The target was 5-hydroxyisourate hydrolase from a teleost fish, an enzyme of uric acid breakdown. Its binding site combined a patch of strands with neighbouring loops and the C-terminal tail.

Target sequence: MSASRLRQLKSQILPDNKLTAMAGSPSPLTTHVLNTAMGVPGSNMALSLYQQDPSTNTWNLITTGTTNDDGRCPGLIAKESFTSGVYKMHFETAQYWASLGETCFYPYVEIVFTINDPGQKYHIPLLLSRFSYSTYRGS

Starting binder, a helical miniprotein of 90 residues: HHRFSDEERAIFGFIRILRLRLLHALRVKGNAELAYRVYRLVRRDVEDDYDGLSPEAVRRIERMFDRLERMIERGDRRIRRDRRTGRRRQ

Backbone model:
């Protein structure tokens, strides 16, 4: 019984296995939007990456983009442009939820983080529902 | 002799947090399909990190995820039993 039920649950999973379009580009910084309210990738979400100017504390725009069907945004920053400093990733979460006919408690979400060693890889996912978000640092 | 890197330990902690979210889907929302979808989505994201981890850490992470899958299956059985009795609000 339990094995048969697990097979049913697995068959209800959304199609996956799409190839990532930017698989050949070396990217030291990646993100992944995970819609945990629906259990699907957060596709078609607008986002922006900034680096802080330490002398003025202003945010310099590095990249704008939109998450693909897998909830990822390849090509956020080129390795030769990736330097130490403070970065901000800005996610348009309310626009994302509105496109699904829903509201979100968060008009937007920003994740601010420090890069001390730009020679390493950093993965900064956004796990998002309408009333909660979380992140972790992977690589 | 228990040498896991800071990154490896952070992933272990993150999976423990995931467990709480899965329990919420199972126990509060009564939705095993959602729990399984979230579990698989997060497991796939963590698997992208495996190349940078020790084989021992990967094996531990795999066991942690396998335990979560079994937890979801048990929760699913409870949800189906509750629906079969029709007594959640009687």
């Amino acid at each position: 019984m339990s094995a048969s039920r697990l097979r049913q649950l697995k068959s209800q999973i959304l199609p996956d296995n799409k190839l990532t379009a930017m698989a050949g580009s070396p990217s030291p910084l990646t993100t992944h939007v995970l819609n945990t309210a629906m259990g699907v990738p957060g596709s078609n979400m607008a986002l922006s990456l900034y680096q802080q100017d330490p002398s003025t504390n202003t945010w310099n725009l590095i990249t704008t983009g939109t998450t693909n069907d897998d909830g990822r945004c390849p090509g956020l920053i080129a390795k030769e442009s990736f330097t130490s400093g403070v970065y901000k990733m800005h996610f348009e979460t309310a626009q994302y939820w509105a496109s699904l006919g829903e509201t979100c408690f968060y008009p937007y979400v920003e994740i601010v983080f420090t890069i001390n060693d730009p020679g390493q890889k950093y993965h900064i996912p956004l796990l998002l529902s309408r009333f909660s978000y979380s992140t972790y640092r992977g690589s | 002799h228990h040498r896991f890197s800071d990154e490896e330990r952070a992933i272990f902690g993150f999976i423990r947090i995931l467990r709480l979210r899965l329990l919420h889907a199972l126990r509060v929302k009564g939705n095993a399909e959602l729990a399984y979808r979230v579990y698989r989505l997060v497991r796939r994201d963590v698997e992208d990190d495996y190349d940078g981890l020790s084989p021992e850490a990967v094996r531990r992470i795999e066991r942690m995820f396998d335990r979560l899958e079994r937890m979801i299956e048990r929760g699913d059985r409870r949800i189906r039993r509750d629906r079969r009795t029709g007594r959640r609000r009687q």

All structures and changes in binding described here are computational predictions, not experimental observations.

In the starting design, binder helix 2 lay across the target's strands, helix 1 reached the tail, and parts of helices 2 and 3 met the target's N-terminal segment. Each variant was made from the running best, initially this design, and compared with it.

The first variant was Leu34Ala+Asp49Tyr, both in helix 2. Binder Leu34 had rested against target Met38, while Asp49 had touched target Gly138 and Ser139 and hydrogen-bonded to the latter's backbone. The pair ranked far worse. It could not be placed reliably on the target, so no contacts explained the loss, and neither swap could be singled out.

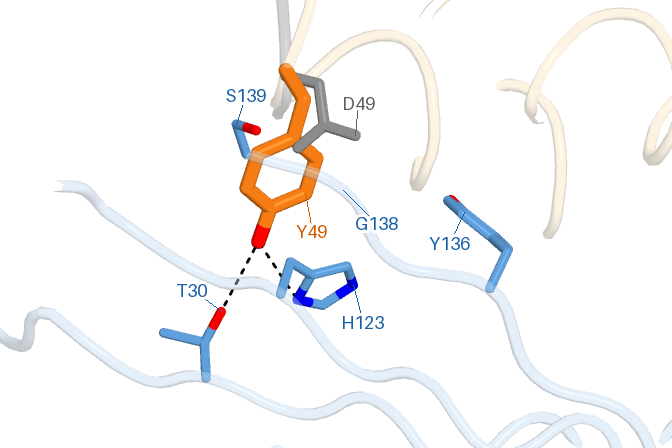
Asp49Tyr, with the old side chain in gray, the new in orange, and target residues including His123, Tyr136 and Ser139 in blue. Here and below, any dashes link polar atoms that lie close in one sampled model; only those that persist from model to model count as bonds in the text.

Tyr36Trp enlarged a helix 2 ring that had lain against target Leu6, Lys10 and Ile13. Predicted binding was essentially unchanged. The binder shifted and the tryptophan found no lasting partner, suggesting that this N-terminal contact contributed little.

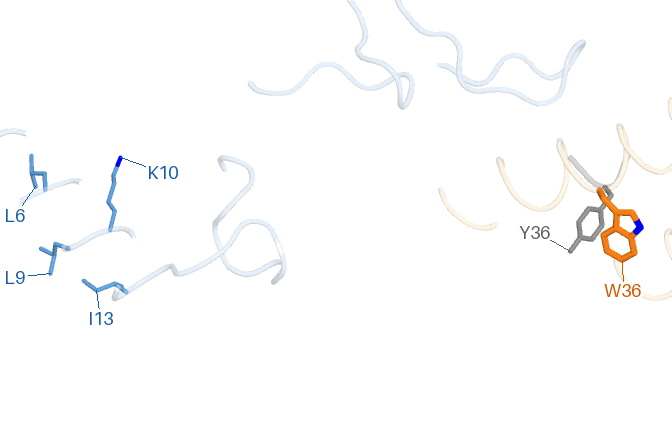
Tyr36Trp beside target Leu6, Leu9, Lys10 and Ile13.

Asp45His replaced a helix 2 carboxylate that had hydrogen-bonded to target His32, His123 and Tyr136 and touched target Leu34. It ranked about the same. Histidine kept the bonds to His32 and Tyr136 and leaned on target His123 and Pro125, so extra packing may have offset the missing bond.

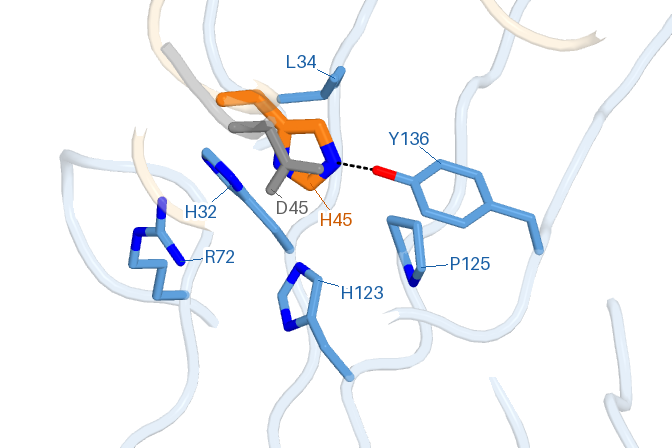
Asp45His among target His32, Leu34, His123, Pro125 and Tyr136.

In helix 3, Glu73Asp shortened a side chain that had touched target Leu6. The swap was expected neither to help nor to hurt. The aspartate had no stable contact, and in the shifted pose binder Tyr36 also left the N-terminal segment, which again appeared dispensable.

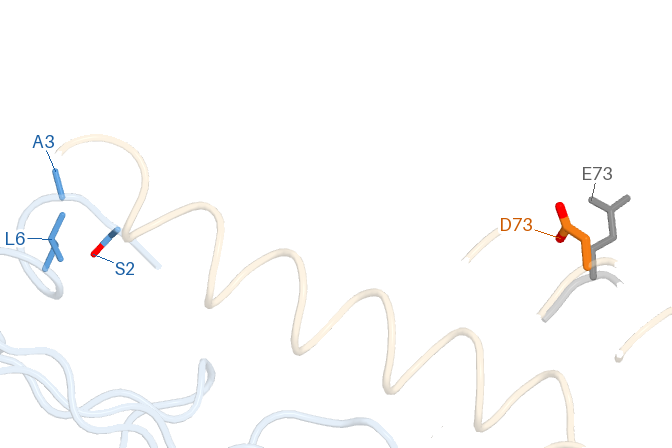
Glu73Asp near target Ser2, Ala3 and Leu6.

Asp76Glu lengthened the helix 3 acid that had formed a salt bridge with target Arg5. The ranking hardly moved. The pose changed and the bridge disappeared, implying that this ion pair was worth little. The starting design remained the running best.

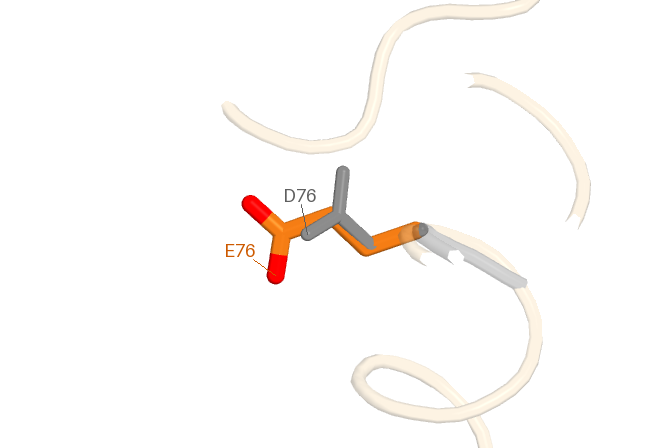
Asp76Glu, with the old binder overlaid on the new pose and no target residue near enough to draw.

Glu7Thr altered a helix 1 residue that had hydrogen-bonded to the target's last residue, Ser139. This variant was predicted to bind far more tightly and became the running best. Threonine settled against target Gly138. A chain's end carries a carboxylate, so replacing a long acid with a short neutral side chain may have relieved repulsion that outweighed the old hydrogen bonds.

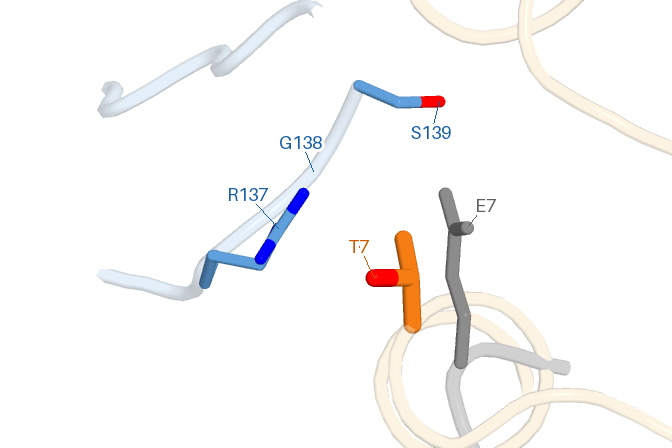
Glu7Thr beside target Arg137, Gly138 and Ser139.

With Thr7 in place, Phe14Ile removed a helix 1 ring that had contacted target Leu127 and Tyr136. There was no clear predicted gain or loss, and the swap was not kept. Isoleucine reached only Tyr136, which suggested that a smaller hydrophobic group could suffice.

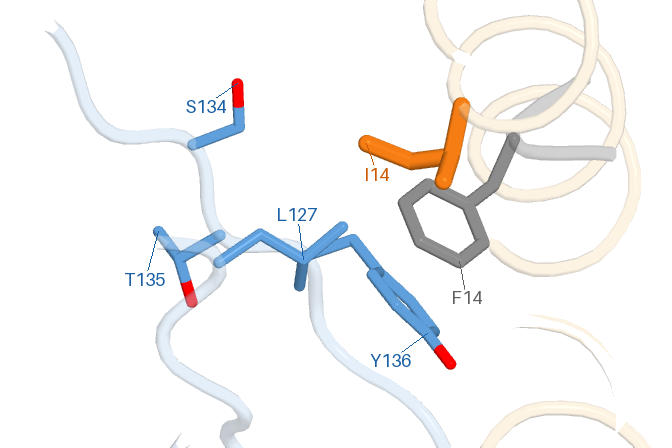
Phe14Ile with target Leu127, Ser134, Thr135 and Tyr136.

Ala10Ser added a hydroxyl where helix 1 had only grazed target Arg137. It ranked better and joined Thr7 in the running best. Serine hydrogen-bonded to the Arg137 backbone, probably securing the tail with little added bulk. Some contacts with the target's N-terminal segment lapsed without preventing the gain.

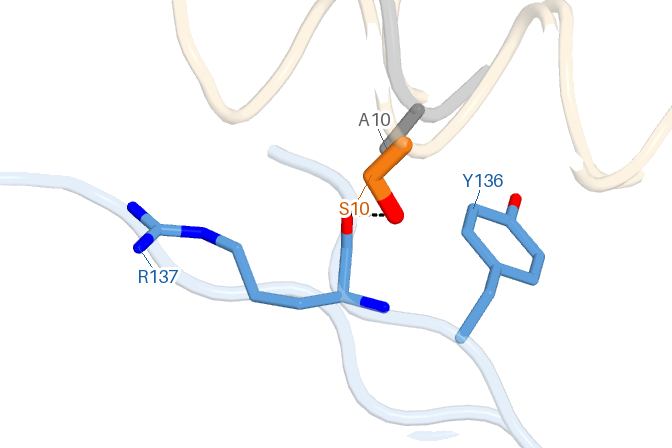
Ala10Ser next to target Tyr136 and Arg137.

Thr7Glu+Asp49Glu changed two residues facing the tail. By now binder Thr7 touched target Gly138 and hydrogen-bonded to Arg137, while binder Asp49 bonded to target Tyr136 and Ser139. The result was a large predicted loss. Glu7 returned to Ser139, and Glu49 reached target His123 and held the Ser139 backbone but lacked the Tyr136 bond. Restoring the acid at position 7 was a plausible cause, given the earlier single swap, although Glu49 may have contributed.

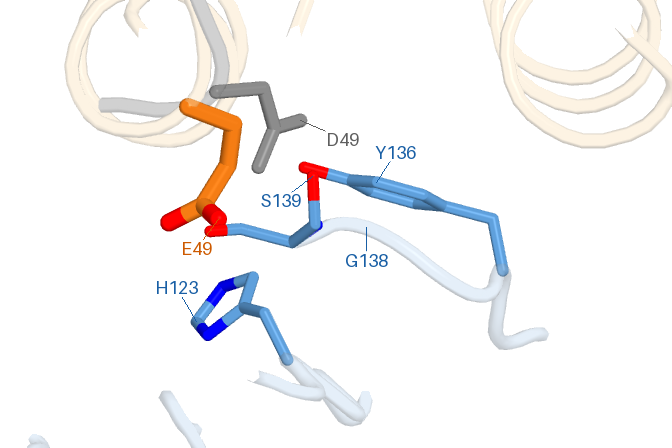
Asp49Glu near target His123, Tyr136, Gly138 and Ser139, with the old binder overlaid on the new pose.

Leu41Phe enlarged a helix 2 residue that had nestled among target Leu34, Gly39, Val40 and Pro41. The variant was predicted to bind much more weakly. The ring lay against target His32, Val33 and Leu34, the binder moved, and its Asp45 and Asp49 both lost their bonds to target Tyr136. The patch apparently fitted a branched leucine but could not take a rigid ring without disturbing the polar contacts nearby.

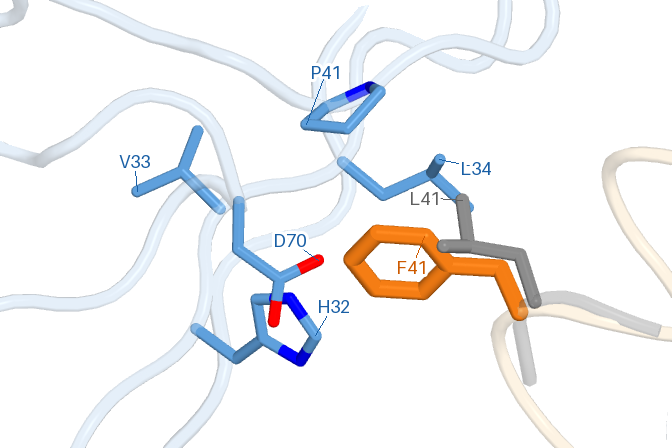
Leu41Phe among target His32, Val33, Leu34 and Pro41, with the old binder superimposed on the new pose.

Further along helix 2, Asp48Val replaced the salt-bridge partner of target Arg72. It ranked far worse. Valine scarcely reached the arginine, the pose shifted, and binder Asp49 lost its bond to target Tyr136. Unlike the ion pair at target Arg5, this one seemed to hold the binder in register.

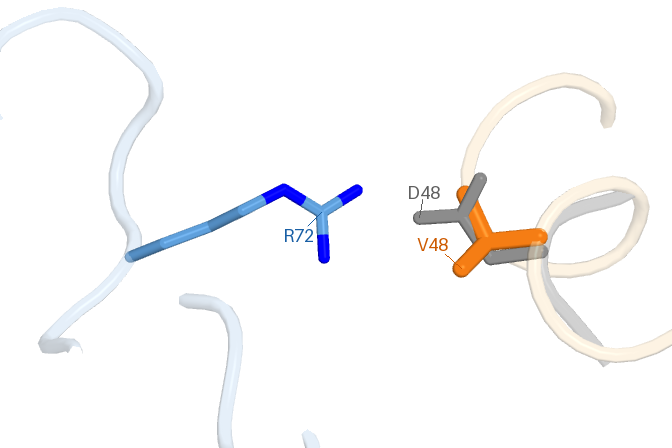
Asp48Val opposite target Arg72, with the old binder overlaid on the new pose.

Arg80Glu reversed the charge of a helix 3 residue that had no persistent target contact in the running best. The prediction was about level, and the swap was dropped. Glutamate paired with target Arg5, and binder Glu69 with target Lys10, so adding N-terminal contacts seemed to matter as little as removing them.

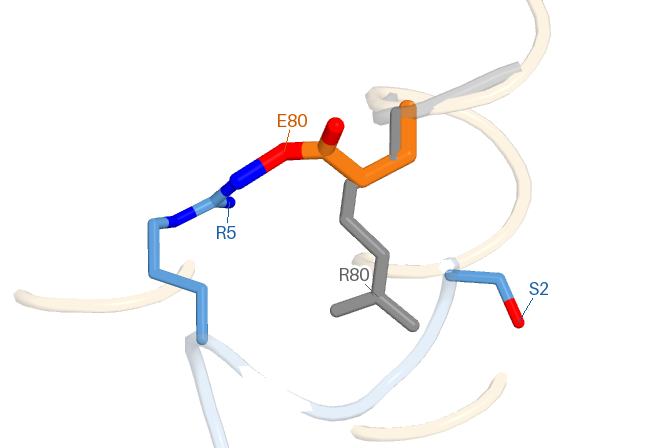
Arg80Glu near target Ser2 and Arg5, with the old binder superimposed on the new pose.

Gly52Ala added a methyl group where helix 2 had brushed target Ser139. The swap was expected to hurt. Alanine made equally little contact, but binder Asp49 lost its bond to target Tyr136 and the one from its own backbone to Ser139. Glycine may have left the room that those bonds required.

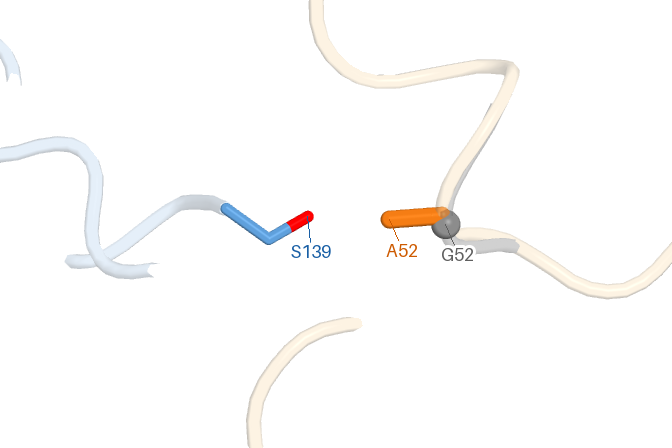
Gly52Ala beside target Ser139, with the old binder overlaid on the new pose.

Arg37Asn+Asp45Trp changed two helix 2 residues, the first lying against target Gly39 and the second bonded to target His32, His123 and Tyr136. The predicted loss was large. Asn37 still touched Gly39. Trp45 spread over target Val33, Leu34, Pro125 and Leu127 but hydrogen-bonded only to His32, and binder Leu41 lost part of its packing. The bulky indole probably crowded the site, though the two swaps were not separated.

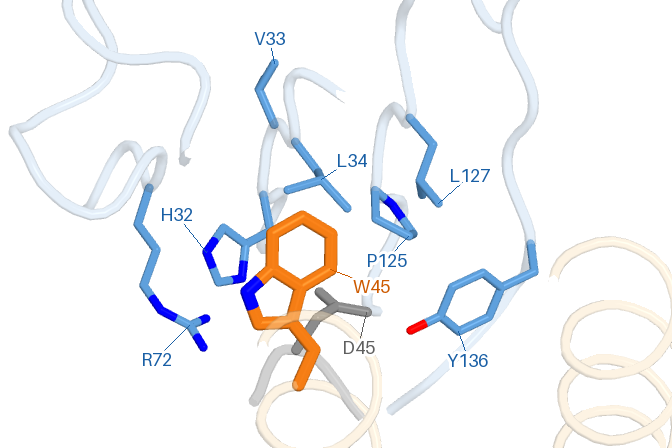
Asp45Trp among target His32, Val33, Leu34, Pro125 and Leu127.

Phe14Ala+Asp45His trimmed the ring that had met target Leu127 and Tyr136 and again replaced the acid facing the target's histidines. It ranked much worse. Ala14 touched only Tyr136, and His45 bonded to all of the aspartate's partners, but binder Asp49 loosened its hold on the tail. Since histidine alone had been tolerated, lost hydrophobic bulk at position 14 was the likelier cause, although that earlier comparison lacked Thr7 and Ser10.

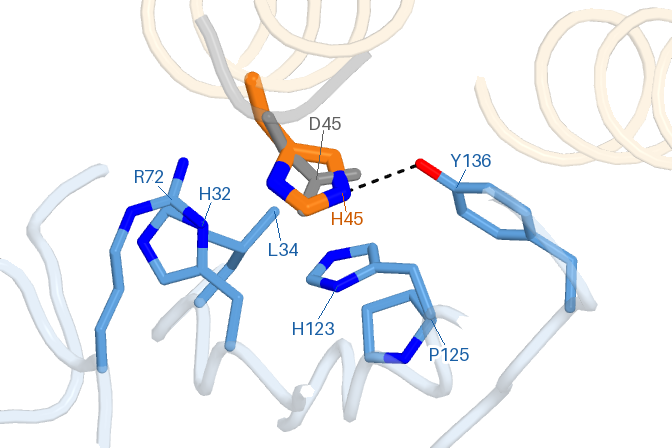
Asp45His with target His32, Leu34, His123, Pro125 and Tyr136.

Asp48Asn exchanged the acid paired with target Arg72 for an amide of similar shape. This variant was predicted to bind far more weakly. Asparagine made only glancing contact, binder Asp45 took up a bridge to Arg72, and the bond from binder Asp49 to target Tyr136 disappeared. Together with the valine result, this pointed to a need for negative charge at position 48.

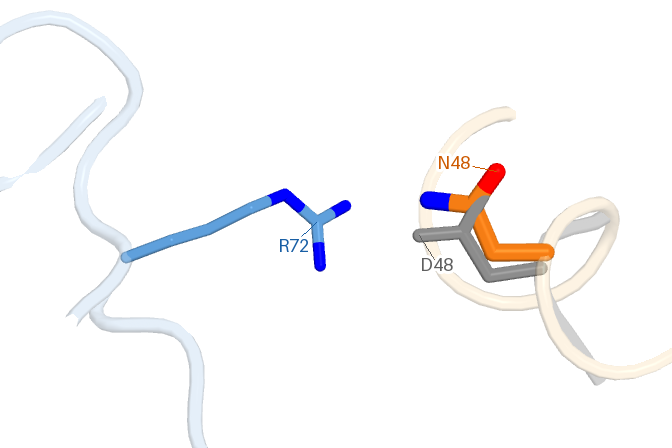
Asp48Asn opposite target Arg72, with the old binder superimposed on the new pose.

Phe14Met+Asp49Gln replaced the ring against target Leu127 and Tyr136 and the acid bonded to target Tyr136 and Ser139. The pair ranked better and became the running best. Methionine stayed against Tyr136, while glutamine bonded to Tyr136 and the Ser139 backbone and also reached target His123. A neutral amide may have preserved hydrogen bonding while easing repulsion near the chain's end, but neither swap was tested alone.

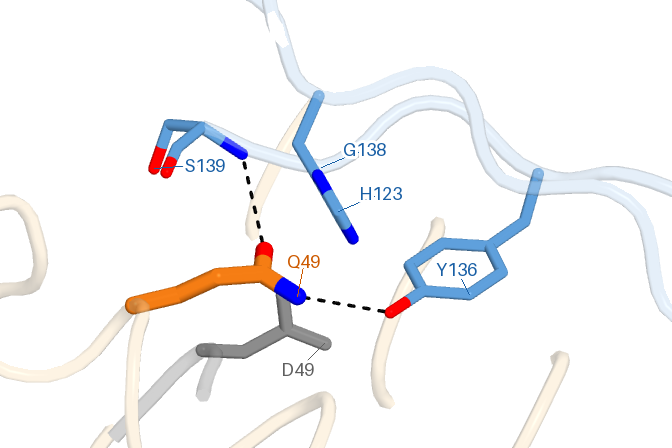
Asp49Gln among target His123, Tyr136, Gly138 and Ser139.

The best design overall carried Glu7Thr+Ala10Ser+Phe14Met+Asp49Gln. It ranked far better than the start, and its interface was modelled with confidence.

Final sequence: HHRFSDTERSIFGMIRILRLRLLHALRVKGNAELAYRVYRLVRRDVEDQYDGLSPEAVRRIERMFDRLERMIERGDRRIRRDRRTGRRRQ

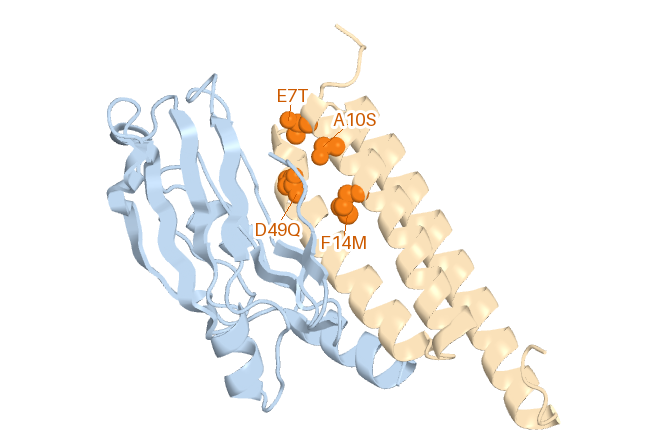
The final complex, with the target in pale blue, the binder in pale orange and the side chains that differ from the start as orange spheres.

The predictions favored a binder that held the strands and nearby loops with helix 2. There they preferred leucine to phenylalanine at binder position 41, an acid at 48 opposite target Arg72, and a compact hydrogen-bonding residue at 45 facing target His32, His123 and Tyr136. Binder Leu34, Arg37 and Val38 covered the target from Thr36 to Gly39, though their individual worth was not established.

Along the target's tail, the predictions favored neutral polar side chains: threonine at binder position 7, serine at 10 and, alongside Met14, glutamine at 49. They also preferred glycine at 52 and appeared to call for a sizeable hydrophobic group at 14. The changes to avoid were an acid at 7, loss of charge at 48, and extra bulk at 41, 52 and probably 45. Many poorer variants lost the bond between binder position 49 and target Tyr136, making it worth watching, whereas contacts with the target's N-terminal segment made little predicted difference.